Client: The target is 5-formyltetrahydrofolate cyclo-ligase from Oxalobacteraceae: MQNKTELRKTLLASRNAITDEQRQLWDKQLVEKIMAWWTIKRLHTIGVYWPMRGEPDLNAAYATLAELGVQLALPVVVRDNAPLKFCAWTPGDPVIKDRYGAAVPADQHTELQPQALIIPCVGFNTQRFRLGYGGGFYDRTLASVPRPHTIGVAYAHAETVFSADPYDIALDMVMTPSMTLAQDHA

The starting binder is this nanobody: QVQLVESGGGLVQAGGSLRLSCAASGFTFSRYIVHWYRQAPGKEREWVAAILIGFGFKHYADSVKGRFTISRDNAKNTVYLQMNSLKPEDTAVYYCNVVQLRRGEPDEEYWGQGTQVTVSA

Structure prediction before any mutation:
Amino acid sequence: MQNKTELRKTLLASRNAITDEQRQLWDKQLVEKIMAWWTIKRLHTIGVYWPMRGEPDLNAAYATLAELGVQLALPVVVRDNAPLKFCAWTPGDPVIKDRYGAAVPADQHTELQPQALIIPCVGFNTQRFRLGYGGGFYDRTLASVPRPHTIGVAYAHAETVFSADPYDIALDMVMTPSMTLAQDHA
Amino acid sequence: QVQLVESGGGLVQAGGSLRLSCAASGFTFSRYIVHWYRQAPGKEREWVAAILIGFGFKHYADSVKGRFTISRDNAKNTVYLQMNSLKPEDTAVYYCNVVQLRRGEPDEEYWGQGTQVTVSA
Repeated sequence: MQNKTELRKTLLASRNAITDEQRQLWDKQLVEKIMAWWTIKRLHTIGVYWPMRGEPDLNAAYATLAELGVQLALPVVVRDNAPLKFCAWTPGDPVIKDRYGAAVPADQHTELQPQALIIPCVGFNTQRFRLGYGGGFYDRTLASVPRPHTIGVAYAHAETVFSADPYDIALDMVMTPSMTLAQDHA
Repeated sequence: QVQLVESGGGLVQAGGSLRLSCAASGFTFSRYIVHWYRQAPGKEREWVAAILIGFGFKHYADSVKGRFTISRDNAKNTVYLQMNSLKPEDTAVYYCNVVQLRRGEPDEEYWGQGTQVTVSA
């Protein structure tokens, strides 16, 4: 079983090697899947992420959702080992870099409670556990109730084998351009 | 008052085609969602397809991808569901559903009365 640090390094290298042409195609496919999901769920408040480090670029979905009146929010680190907070953000609003290099809204006065989170994955497994960048912030966030509905997004290369840690939370759904893993609904 | 009228159902042999229409009247929304749902006897209602009016997104259930096409006639305020390569499993009452999205308010939903599609073996 590969060390998770080495696994992240390998998966990030693979993600960074994807060509711009392929990335554009796959991002469009993911945007279409996010919009299909939203067309059914019709949630009004959604936590999203600012694309960085070769993550899927979903800005076209964000622009459409905001135009439809959906309140978007970006994750903000409050402190180490704490859950994320989600601050309102509309495409075009100013962002600043926090100490982790993450883009956060410059105006953080409005905290939201998202009904769903769109979450970038460095990796994921067939049980829908997420491999992130290693800080555990989403897992701590998802430990709270009520839990938002969760959609991991990744390119297909990110599917891999690893064991979840004892307190990791499986995502409700993981989307790649060509595939969706979803929790069974009873 | 908003009214939705489905039409175009009928009896067709497997492998055949039908085009369903959803004619909408009594509203002036420029941005809304039109869904098609279907319900077979004794089964739960199942989502089939959607079009996001004003944005051009179209979505399909896996069971109908490649066989069904949703489209809109802007001039007539009518949404179509073109159903090709029909199978007996497609037999159901098909319903048109219109959702007006409301900022900060519950969505408004409207339903038609349904049109029967029967696909014989």

Consultant: All structures and outcomes here come from computational predictions of the binding interface, not from measurements.

Client: Numbering sequentially along each chain, what happens if the binder takes Leu52 to Phe, Leu101 to Tyr and Asp107 to Tyr?

Consultant: Predicted binding is greatly reduced. In the parent sequence, Leu52 rests against target Leu68, Leu101 meets target Trp38, and Asp107 forms a salt bridge with target Arg42. The variant cannot be placed reliably, so crowding and the lost charge are only possible causes. The starting sequence stays.

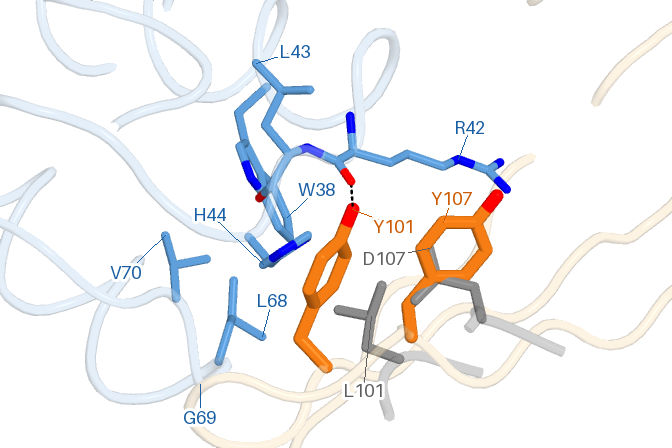
Leu101 to Tyr and Asp107 to Tyr, old side chains gray and new orange, with target residues including Trp38, Arg42 and His44 in blue. Dashes in these pictures mark polar contacts in a single prediction; the text counts only contacts that most of the models share.

Client: What about Phe29 to Leu, Phe55 to Val, Arg103 to Lys and Glu105 to Leu?

Consultant: Predicted binding is improved, and this becomes the parent sequence. In CDR2, Val55 keeps phenylalanine's contacts with target Thr64 and Leu68 but leaves Glu67. Binder residues 103 and 105, previously without steady partners, now graze target Gly69 and His44 respectively, while 29 stays off the interface. Binder Leu52 also reaches target Trp38. The smaller valine may let its neighbors settle, though no edit is isolated.

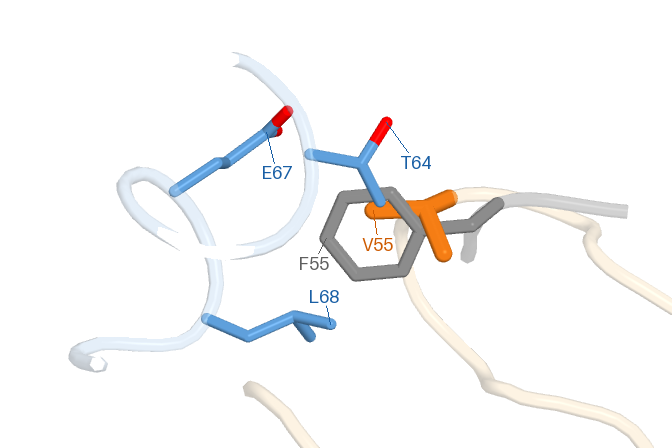
Phe55 to Val, beside target Thr64, Glu67 and Leu68.

Client: And Arg31 to Lys, Leu52 to Pro, Val55 to Tyr and Phe57 to His?

Consultant: A large predicted loss, so none is kept. The parent sequence has Arg31, Leu52 and Val55 around target Leu68, and Phe57 against target Glu32, Met35 and Ala36. Proline may distort CDR2, and histidine is more polar than phenylalanine, but no dependable binding arrangement emerges to show the cause.

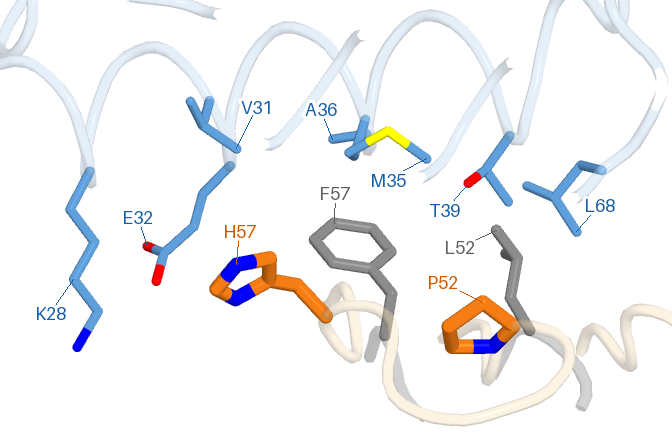
Phe57 to His and Leu52 to Pro, laid onto the parent sequence's pose, near target Glu32, Met35, Ala36 and Leu68.

Client: How does a round of Ser30 to Gly, Arg31 to Phe and Leu52 to Val fare?

Consultant: It gives a predicted gain, and all three carry forward. In CDR1, Phe31 gives up arginine's hydrogen bond to the backbone of target Glu67 but still lies against Glu67 and Leu68. Val52 keeps target Leu68 while releasing Trp38 and Thr39, and binder His35 and His59 gain hydrogen bonds to that threonine. Position 30 has no steady partner either way. A nonpolar ring plausibly suits the leucine, but the gain belongs to the set.

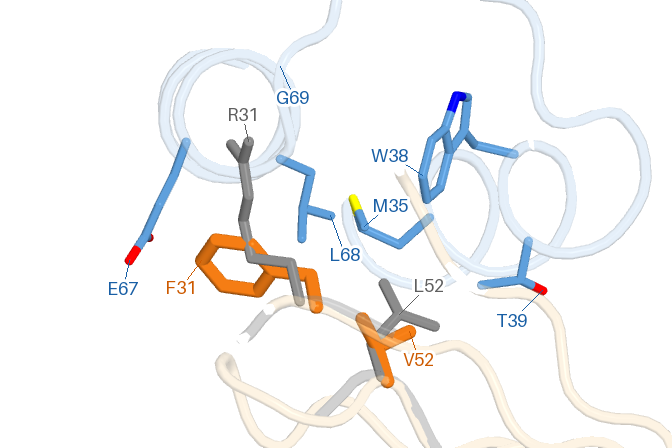
Leu52 to Val and Arg31 to Phe, with target Trp38, Thr39, Glu67 and Leu68.

Client: What does Val99 to Tyr do alone?

Consultant: It reduces predicted binding, so valine stays. Either CDR3 side chain touches target Arg42. With tyrosine, that arginine gains hydrogen bonds from binder His35, Tyr37 and Asn97, but binder Ile33 loses target Thr39 and Arg42, and Val55 loses target Leu68. The new bonds apparently fail to repay the lost packing.

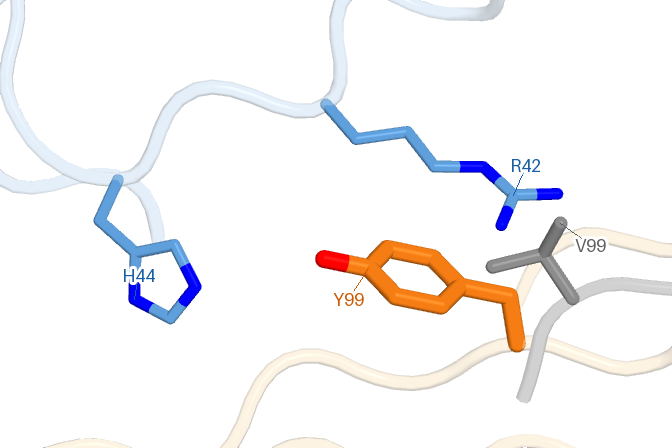
Val99 to Tyr, near target Arg42 and His44.

Client: And Val55 to Arg?

Consultant: The predicted loss is large, and the edit is dropped. Arginine trades valine's contacts with target Thr64 and Leu68 for a salt bridge to Glu67. Binder Phe57 also loses target Ala36 and Thr39, and binder His59 loses its hydrogen bond to that threonine. This suggests that a compact nonpolar fit matters more here than pairing charges.

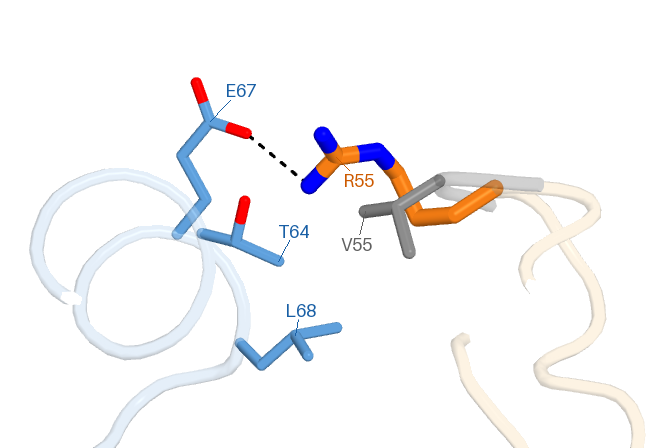
Val55 to Arg, with target Thr64, Glu67 and Leu68.

Client: What comes of His35 to Ala, Val52 to Tyr, Val55 to Glu and Val99 to Trp?

Consultant: Predicted binding is reduced, and the parent sequence stands. Tyr52 reaches beyond target Leu68 to Met35, Thr39 and Thr64, and Trp99 beyond target Arg42 to Trp38 and Thr39. But the binder shifts: Ala35 lacks histidine's hydrogen bond to the target Thr39 backbone, Glu55 has no steady partner, and binder Phe31 and Ile33 lose packing. The larger rings may gain their contacts by displacing others.

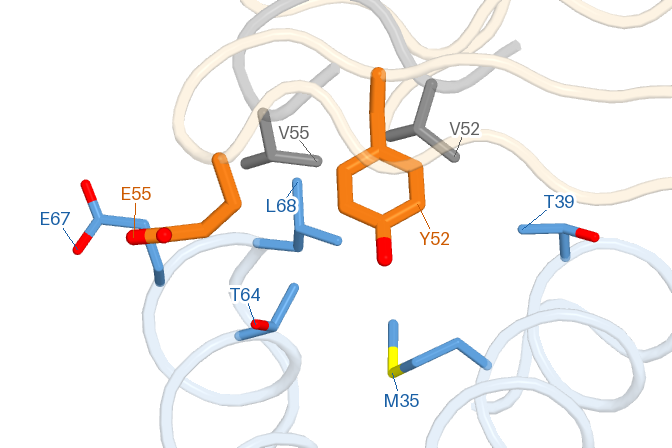
Val52 to Tyr and Val55 to Glu, among target Met35, Thr39, Thr64, Glu67 and Leu68.

Client: How about Val52 to Ile, His59 to Trp, Val99 to Gln and Leu101 to Asp?

Consultant: That round brings a large predicted loss and is discarded. Beforehand, His59 hydrogen-bonds to target Thr39, Val99 meets target Arg42, and Val52 and Leu101 touch target Leu68, the latter also reaching Trp38. The new contacts are too uncertain to describe, though a charged aspartate beside those hydrophobic residues could be costly.

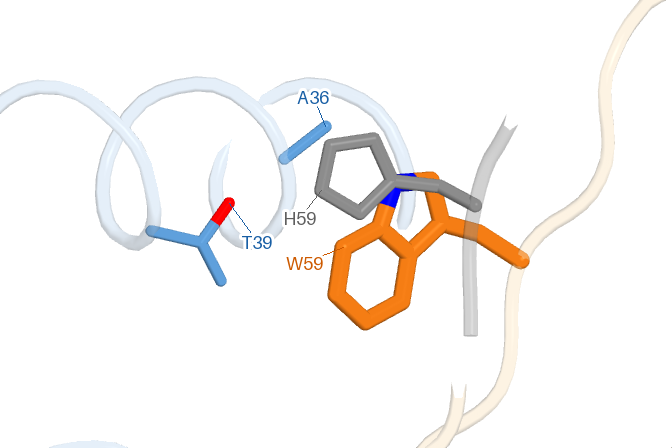
His59 to Trp, beside target Ala36 and Thr39.

Client: And Phe31 to Leu, Ile33 to Gln and Glu109 to Tyr?

Consultant: Predicted binding is sharply reduced, so these are left behind. They replace the ring against target Glu67 and Leu68, the isoleucine spanning target Trp38, Thr39 and Arg42, and a salt bridge to that arginine. Any of these could matter, and without a trustworthy placement the contacts cannot say which.

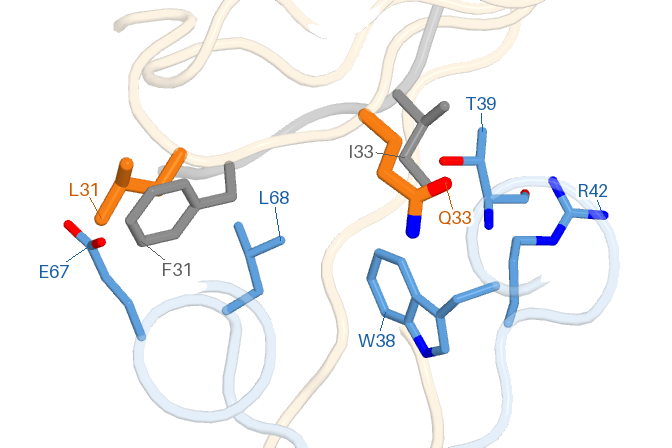
Ile33 to Gln and Phe31 to Leu, with target Trp38, Thr39, Arg42, Glu67 and Leu68.

Client: What about Asp107 to Gly by itself?

Consultant: Predicted binding is improved, and Gly107 joins the parent sequence. Aspartate's salt bridge to target Arg42 and hydrogen bond to target His44 disappear, and glycine makes no steady contact. However, the backbone of binder Gly104 now hydrogen-bonds to His44 and the target Gly69 backbone, while binder Pro106 leans on His44. Glycine's flexibility probably lets CDR3 settle, outweighing even the contacts that binder Phe57 and His59 lose with target Thr39.

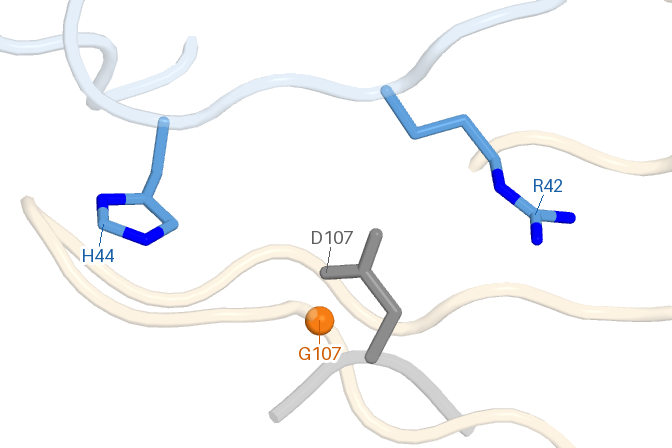
Asp107 to Gly, near target Arg42 and His44.

Client: How do Val99 to Thr, Leu101 to Phe and Gly104 to His fare?

Consultant: They produce a large predicted loss and are not kept. Thr99 adds a hydrogen bond to target Arg42, and Phe101 retains target Trp38 and Leu68. His104 keeps the backbone bond to target Gly69 but exchanges His44 for Gln71, while binder Lys103 loses Gly69. These contacts do not explain so large a drop.

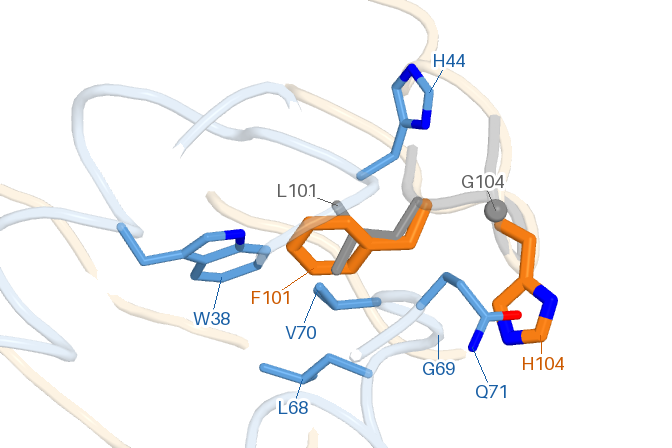
Gly104 to His and Leu101 to Phe, with target Trp38, His44, Leu68, Gly69 and Gln71.

Client: And Leu105 to Tyr?

Consultant: Predicted binding is reduced, so leucine remains. Both side chains only brush target His44, leaving the reason unclear.

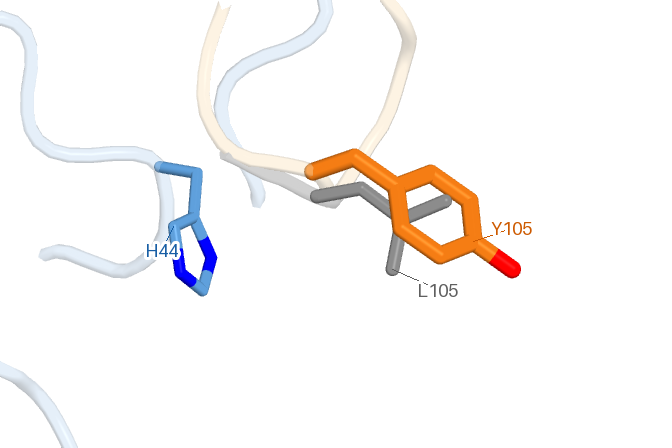
Leu105 to Tyr, beside target His44.

Client: What follows from Phe31 to His, Val52 to Asp, Leu101 to Pro and Gly104 to Asn?

Consultant: A large predicted loss, leaving the parent sequence in place. Binder Phe31, Val52 and Leu101 all touch target Leu68, and Gly104 bonds to target His44 and Gly69. The variant has no reliable docked arrangement. Polar groups around the leucine, or proline constraining CDR3, might be responsible.

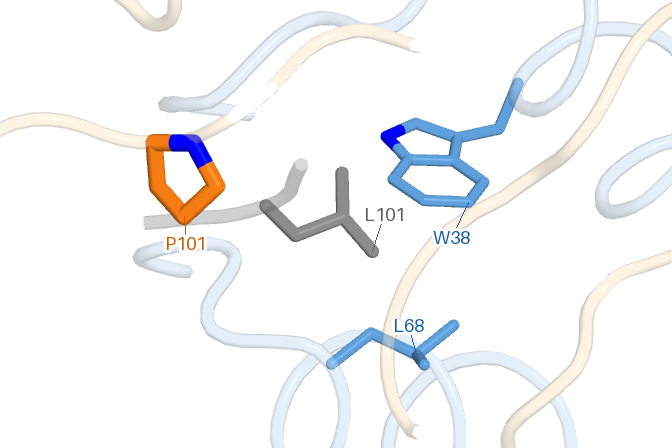
Leu101 to Pro, laid onto the parent sequence's pose, with target Trp38 and Leu68.

Client: What about Tyr32 to Ser, Gly54 to Lys, Gly56 to Asn and Gly104 to Tyr?

Consultant: This round improves predicted binding, and all four are kept. Tyr104 loses the bond to target His44 but preserves the backbone bond to Gly69, and lies along target Gly69, Val70 and Gln71. Lys54 newly touches target Glu67 as binder Phe31 leaves it. Positions 32 and 56 have no steady partners before or after. The ring's cover of the target loop may help, though its share cannot be separated.

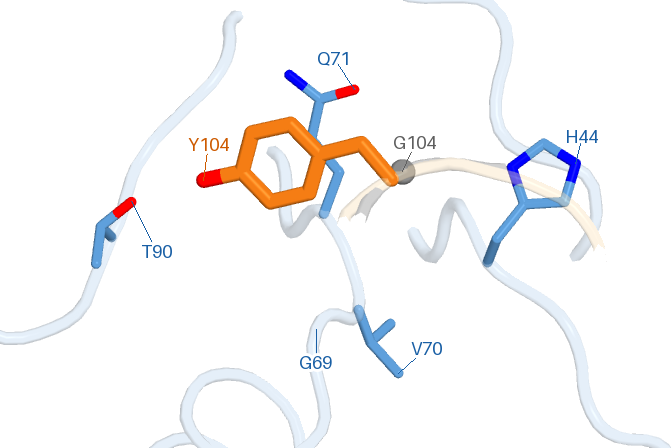
Gly104 to Tyr, with target His44, Gly69, Val70 and Gln71.

Client: And Val55 to Tyr, Leu101 to Phe and Pro106 to Leu?

Consultant: Predicted binding is greatly reduced, and none carries forward. In the parent sequence, Val55 fits against target Thr64 and Leu68, Leu101 against target Trp38 and Leu68, and Pro106 against target His44. Larger side chains may overfill these sites, but the variant's position is too uncertain to tell.

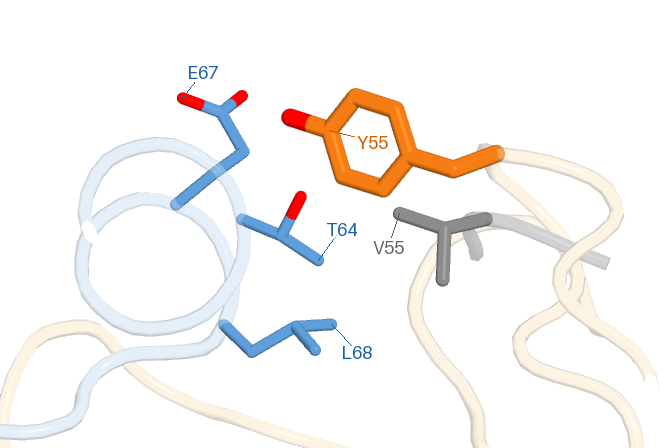
Val55 to Tyr, near target Thr64, Glu67 and Leu68.

Client: Which design is best overall?

Consultant: The one from the round that includes Gly104 to Tyr, with a confidently modelled interface and a large predicted gain over the start: QVQLVESGGGLVQAGGSLRLSCAASGFTLGFSIVHWYRQAPGKEREWVAAIVIKVNFKHYADSVKGRFTISRDNAKNTVYLQMNSLKPEDTAVYYCNVVQLRKYLPGEEYWGQGTQVTVSA

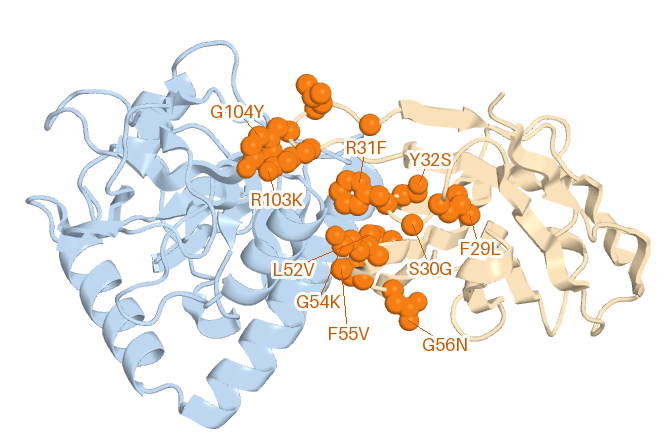
The whole final complex, target pale blue and binder pale orange, with side chains that differ from the start as orange spheres.

Client: What does this target want from a binder?

Consultant: The predictions favor nonpolar cover of its helices. Binder Phe31, Val52, Val55 and Leu101 surround target Leu68, and Ile33 spans target Trp38, Thr39 and Arg42. Binder His35, Trp47, Phe57 and His59 add rings along the stretch from target Met35 to Ile40. Target Arg42 takes a compact Val99 and an acidic Glu109 from the binder.

In CDR3, they favor a flexible Gly107, with Pro106 against target His44 and Tyr104 along the target loop, its backbone bonded to Gly69.

They disfavor arginine at binder position 55 and tyrosine at 99 or 105, each a loss on its own. Grouped edits suggest, less firmly, avoiding polar replacements around target Leu68 and rings at binder 52 or 101. Above all, they favor preserving the existing packing over adding a salt bridge or hydrogen bond at its expense.